Side-chain changes in a minibinder against a tetratricopeptide repeat protein

The target was a tetratricopeptide repeat group 5 domain-containing protein from Alphaproteobacteria, possibly just one domain of it. Its site was a largely helical surface of leucines, valines and alanines, bordered by charged and polar side chains.

Target sequence: MRHDPALIVRGQLLGQIEALQAASTTLSRGALCEQLDDIRGFARRYGFDAVEGLASLLESVVAFNGHRQVALTYLSLMREAAEGDPASRESARVYLAAAALRGCR

Starting binder, 81 residues: SRLSREAAEALKIAVQFLGPDSDAAKLAIAYFRWREAKADPDSSPEEVERRRREAIAVAERIQRKIGENAAIRLLYEPFGV

The predicted pose of the binder on its target:
Amino acid sequence: MRHDPALIVRGQLLGQIEALQAASTTLSRGALCEQLDDIRGFARRYGFDAVEGLASLLESVVAFNGHRQVALTYLSLMREAAEGDPASRESARVYLAAAALRGCR
Amino acid sequence: SRLSREAAEALKIAVQFLGPDSDAAKLAIAYFRWREAKADPDSSPEEVERRRREAIAVAERIQRKIGENAAIRLLYEPFGV
């Protein structure tokens, strides 16, 4: 049976997202953006397009208003996206739209 | 109302990120317009329902593009409340 490196990579990405979820309400805005940048770079390298987009979008939103409850909402979507099929660019755009809609709460 | 302004700003950022001509941006805008009509005491129930149907039509167009996909749940989530 072939070893699937994608499962290892997905597990590492999920771990990063979950760690940030646990810390997001206590981190400074700068520290939050730094960790999002790490997640974004990892997601880009391994083809997790929805996660990359969500991390980029959240960085932009945090830069303008710093709303921590928005961060929790976006991180929840990032976790869901990391568990899904990372190859679909159109589905990645649906996750970004969902983040925008949930941020309008 | 302060949260609503922050939410509208977040929407503008997301639409610029998605590209305003993308179907995903159109969905987000259509949903926002529906919520505006729901909140507006001057909007008729018919106008609210028309905007709801317009937003659903955009969601259906996207669903046809992505087929069987976990993201389909997200297309309809705002309307299932």

Every structure and binding effect described here was inferred by computation, and none was measured.

At the start, binder helix 1 lay against target L57, F64, L96 and A100, while helix 4 covered target V94, Y95, A98 and L101. Each mutant carried a change in the binder and was compared with the template, meaning the best design up to that point.

The first change, E77R, replaced a helix 4 glutamate that formed a salt bridge with target R102. The mutant was predicted to bind far more loosely than the template. It could not be placed reliably on the target, plausibly because an attractive pair had become two repelling positive charges.

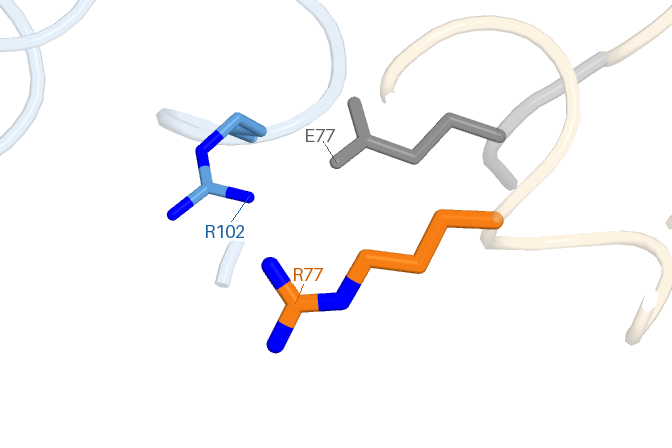
E77R beside target R102, with the old side chain in gray, the new one in orange and the target residue in blue. Throughout, dashed lines are the polar contacts of just the one model drawn; some don't hold up in repeat predictions, and the text doesn't count them.

A10T enlarged a helix 1 alanine that only grazed target V61. In the model, this mutant seemed to bind far more strongly than the template. T10 rested against target V61 and G103, and binder A24 and A28 gained contacts with target A97 and A100, respectively. The small, branched threonine probably filled a gap and helped seat the neighboring helix. A10T was carried forward.

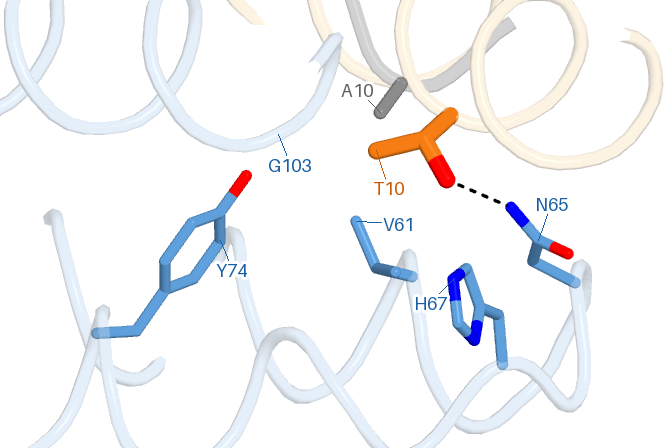
A10T among target V61, N65, H67, Y74 and G103.

T10F put an aromatic ring in place of that threonine, which touched target V61 and G103. The change appeared to hurt predicted binding badly. No dependable arrangement of the complex emerged, suggesting that the rigid ring fitted poorly where threonine had sat.

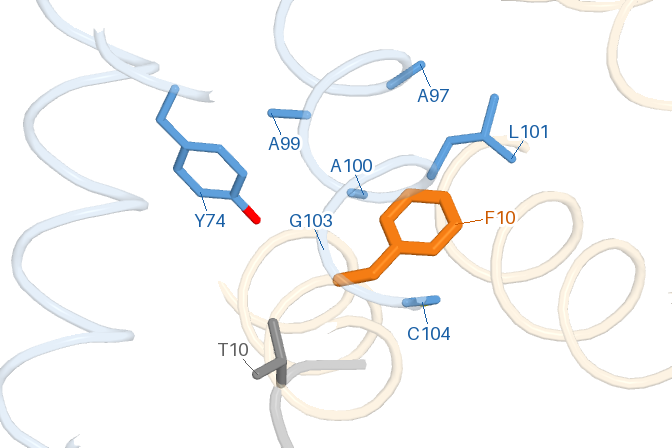
T10F laid onto the template's pose, near target Y74, A100, G103 and C104.

E6L exchanged a helix 1 glutamate lying against target H67 for leucine. Predicted affinity declined steeply from that of the template. The binder's position became uncertain, leaving no new contacts to read, but this loop histidine may have favored a polar, acidic neighbor.

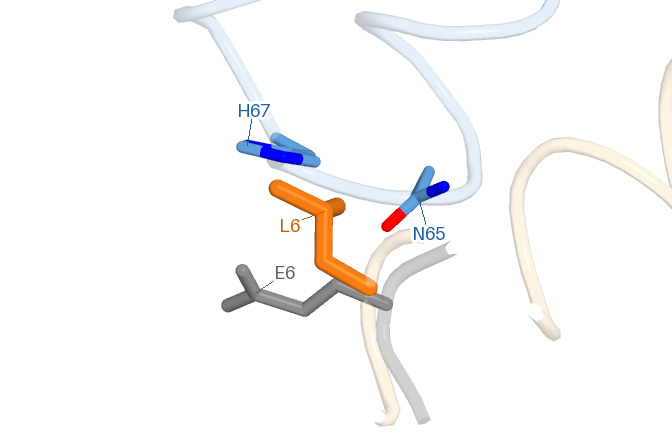
E6L laid onto the template's pose, beside target N65 and H67.

A24Y altered helix 2, where alanine touched target A97. The binder's modelled grip tightened. Y24 kept that contact, reached target R93 and V94, and hydrogen-bonded to target E90. Binder F17, L18 and L74 gained contacts with target S60, A97 and E80, respectively, while binder T10, L11 and A28 lost theirs with target G103, C104 and A100. A ring covering nonpolar surface and delivering a hydroxyl to a carboxylate apparently outweighed those losses. The template now carried A10T+A24Y.

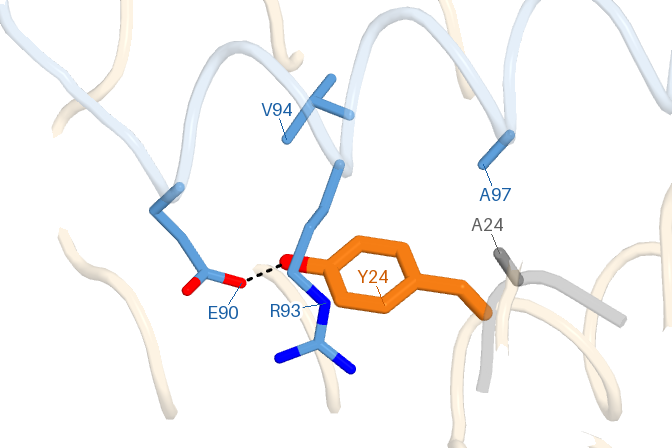
A24Y with target E90, R93, V94 and A97.

F32Y added a hydroxyl to a helix 2 phenylalanine that leaned on target C104. Computed binding was on par with the template, which was retained. Y32 still met target C104, now joined by binder L3, and the hydroxyl seemingly found no useful partner.

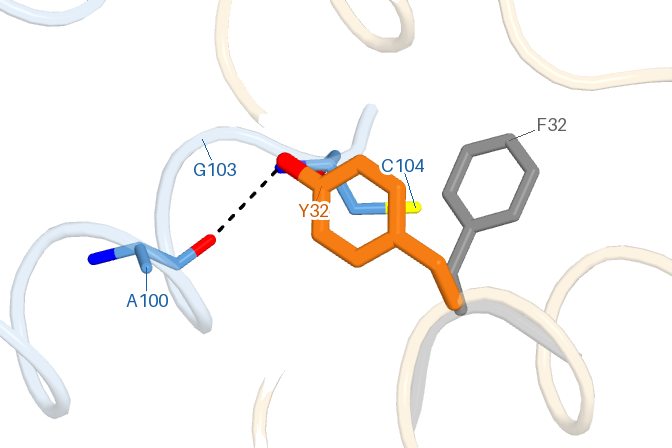
F32Y near target A100, G103 and C104.

L74V shortened a helix 4 leucine that contacted target L77, E80, Y95 and A98 and made a backbone hydrogen bond to target R102. The prediction suggested that this mutant bound far less strongly than the template. Valine kept only target Y95 and A98. Although hydrophobic, it probably lacked the reach to span the patch, and its branching near the backbone is less suited to helices.

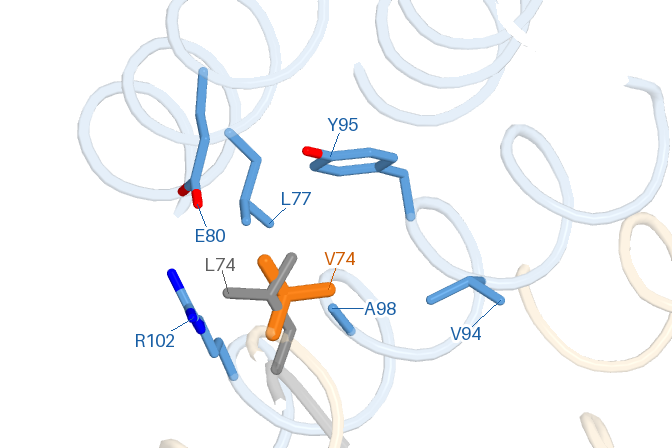
L74V among target L77, E80, Y95, A98 and R102.

Q63H changed a helix 3 glutamine that had no lasting contact with the target. It looked neutral for predicted binding and was set aside. Histidine found no steady partner either, as expected for a position away from the interface.

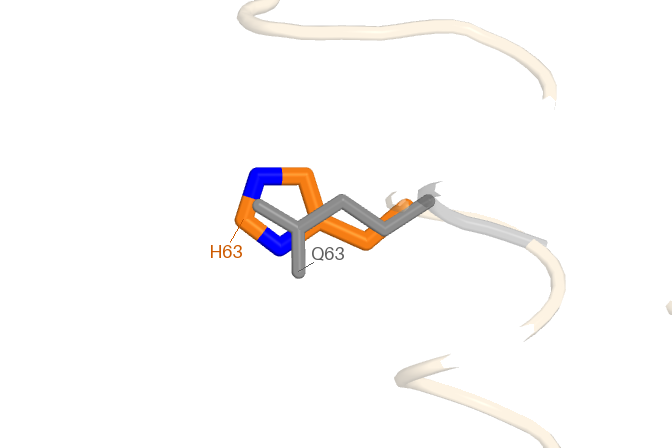
Q63H, with no target residue close enough to draw.

F17M replaced a helix 1 ring that lay across target S56, L57 and S60. Computed affinity showed no real departure from the template. Methionine kept target S56 and L57 and traded S60 for L96, so a flexible hydrophobic chain could apparently stand in for the ring. F17 stayed.

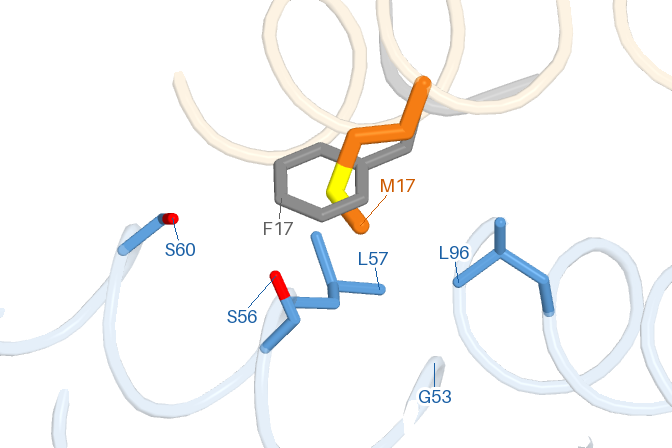
F17M with target G53, S56, L57, S60 and L96.

F32L swapped the binder ring touching target C104 for a smaller, aliphatic group. The predicted grip stayed about as it was, and the template was kept. L32 made no persistent target contact, but binder L3 and L11 now reached target C104 and may have compensated.

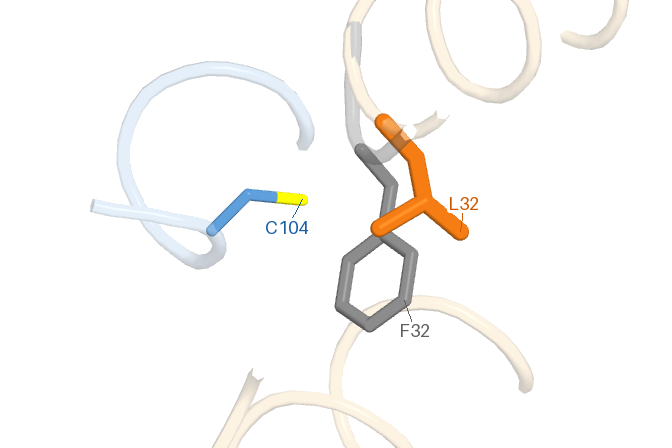
F32L beside target C104.

E9Q removed the charge from a helix 1 glutamate that just brushed target N65. The mutant was expected to bind on par with the template. Glutamine made the same faint contact, suggesting that the charge contributed little, and the change was not kept.

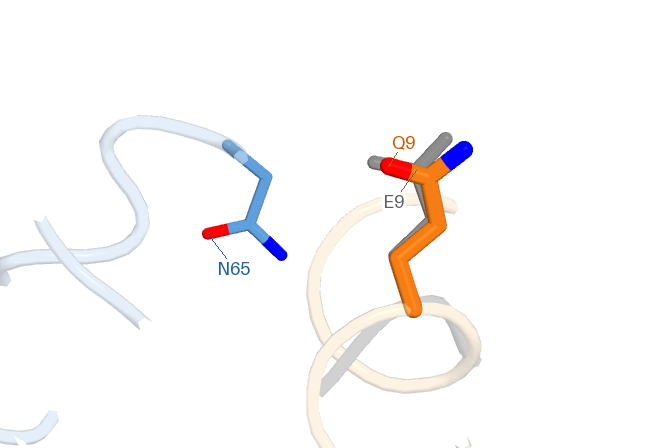
E9Q beside target N65.

P78A replaced the helix 4 proline that sat against target L101. By computation, the mutant seemed to bind much more weakly than the template. No trustworthy model of the complex resulted. Proline both offers a compact nonpolar surface and restricts the backbone, and alanine may have failed in either role.

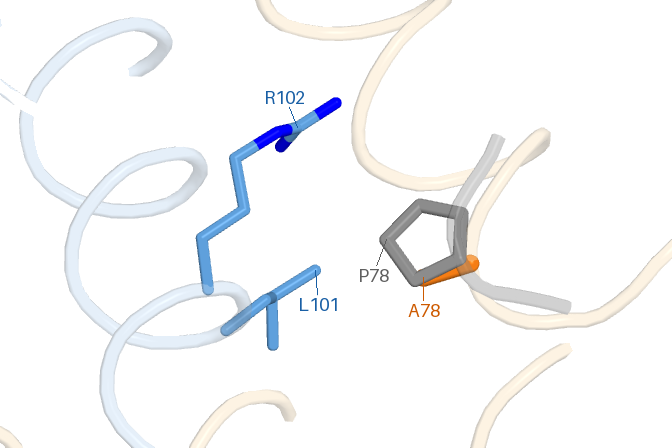
P78A laid onto the template's pose, near target L101 and R102.

T10W introduced the largest side chain where threonine now touched target V61 and hydrogen-bonded to target H67. The change appeared to hurt modelled binding. Tryptophan contacted target V61, A100, G103 and C104 and hydrogen-bonded to target Y74, yet binder I13 lost target S60 and V61, and binder F32 lost target C104. Its bulk probably displaced its neighbors, so a well-connected residue came at the expense of the wider interface.

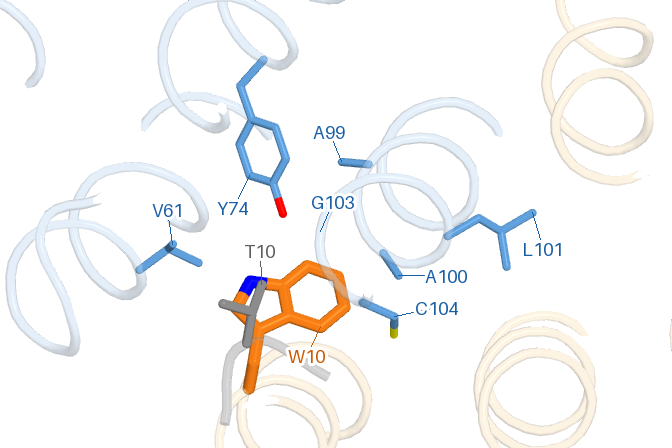
T10W among target V61, Y74, A100, G103 and C104.

L74A cut back the leucine that spanned target L77, E80, Y95 and A98 and had a backbone hydrogen bond to target R102. Predicted affinity fell far below that of the template. Alanine only skimmed those residues. Together with L74V, this pointed to leucine's length as the feature that anchored helix 4.

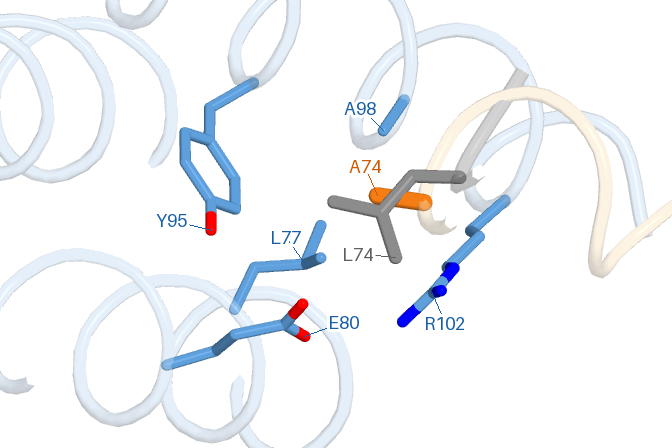
L74A with target L77, E80, Y95, A98 and R102.

E77S placed a small, neutral residue at the binder's end of the salt bridge to target R102. The computed grip was essentially unchanged, and E77 was retained. Serine hydrogen-bonded to the same arginine. Read alongside E77R, this suggested that a negative charge was optional, whereas a positive partner was poorly tolerated.

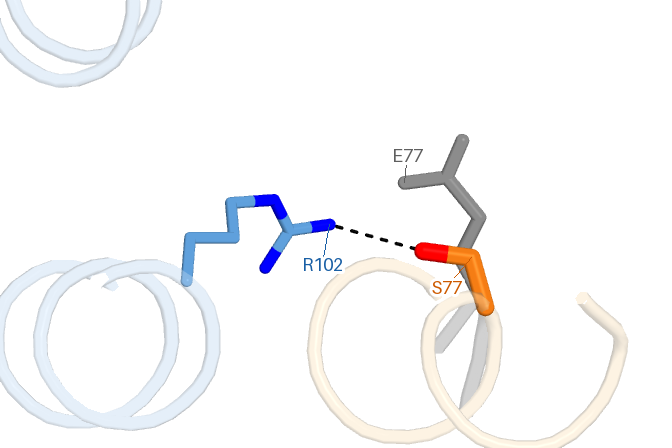
E77S beside target R102.

F17L substituted leucine for the phenylalanine covering target S56, L57 and S60. Predicted binding came out level with the template, which stayed in place. Leucine touched only target L57. All three residues tried here shared that hydrophobic contact, which may have been the one that mattered.

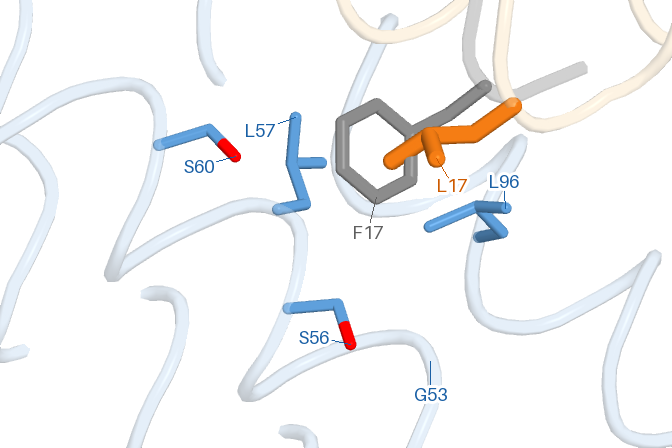
F17L with target G53, S56, L57, S60 and L96.

P78F set a large ring where proline met target L101. The model indicated that this mutant bound far less strongly than the template. Its placement on the target was unresolved. Since alanine and phenylalanine both fared badly, proline's particular shape or backbone constraint probably counted for more than nonpolar bulk.

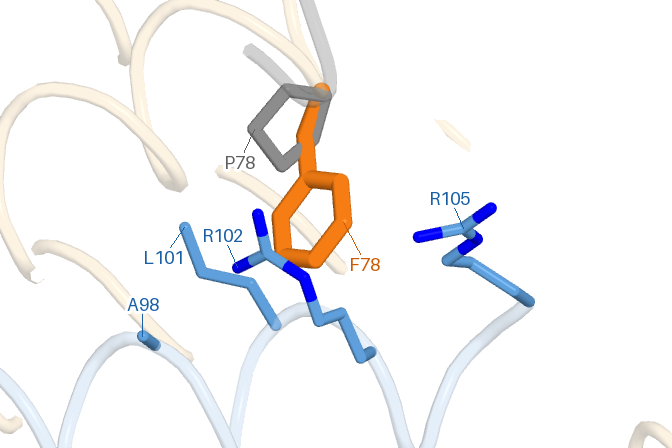
P78F laid onto the template's pose, near target A98, L101, R102 and R105.

N69Q lengthened a loop asparagine that hydrogen-bonded to target S91. The change seemed neutral for modelled binding and was left out. Glutamine lost the bond and only grazed target S88, E90 and S91. That bond may have been worth little, as is common when water can replace a polar partner.

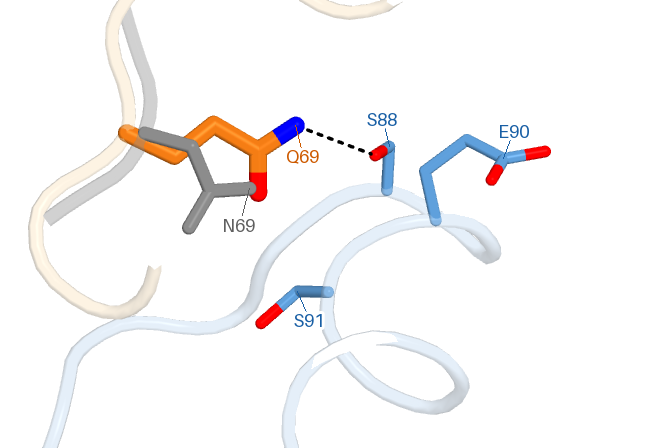
N69Q near target S88, E90 and S91.

L18Y replaced a helix 1 leucine nestled against target L96 and A97. Computed affinity dropped sharply from that of the template. Tyrosine kept both contacts, added target R93, and hydrogen-bonded to the backbone of target R93 and A97. Binder F17 traded target S56 for L96 and binder L74 gained packing against target R102, but binder T10 and A14 lost target V61 and A100, respectively. The larger ring likely shifted helix 1 out of its close fit.

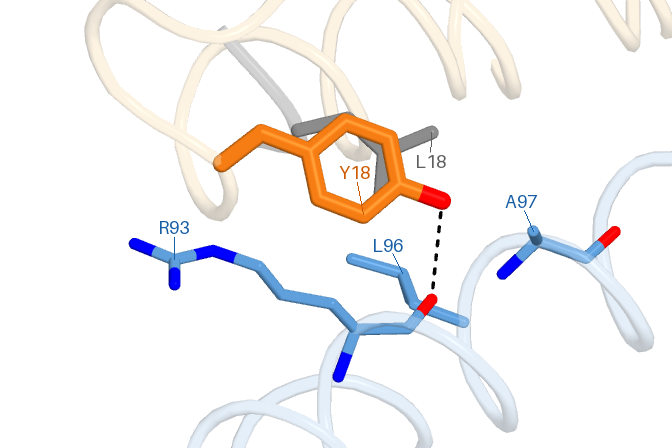
L18Y with target R93, L96 and A97, the old binder laid onto the new pose.

The best design overall was A10T+A24Y. It had a confidently modelled interface and was predicted to bind far more strongly than the starting binder.

Final sequence: SRLSREAAETLKIAVQFLGPDSDYAKLAIAYFRWREAKADPDSSPEEVERRRREAIAVAERIQRKIGENAAIRLLYEPFGV

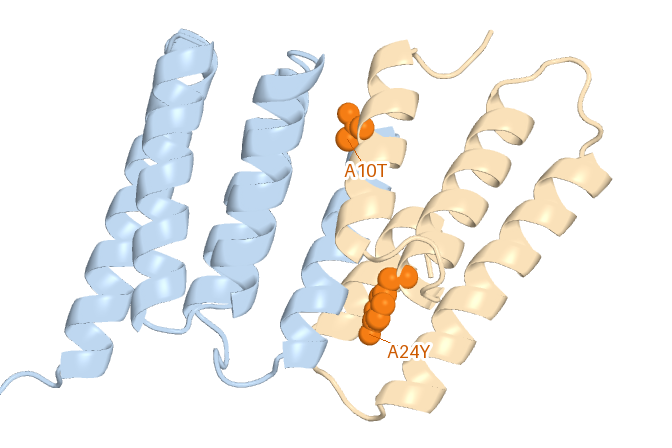
The whole final complex, with the target in pale blue, the binder in pale orange and the side chains that differ from the start as orange spheres.

Against this target, the predictions favored side chains sized to their surroundings. Binder position 10 did best with a small threonine beside target V61 and H67, while position 24 had room for a tyrosine that covered target R93, V94 and A97 and reached E90. The interface also appeared to rest on binder L18 against target L96 and A97, L74 across the patch around target Y95, P78 against target L101, and E6 beside target H67.

Other binder positions allowed more choice. Position 77 accepted glutamate or serine as a partner for target R102, position 17 accepted phenylalanine, methionine or leucine, and the changes tried at 9, 32, 63 and 69 made little difference. The predictions argued against aromatic bulk at 10 or 18, a shorter side chain at 74, leucine at 6, arginine at 77 and replacing the proline at 78.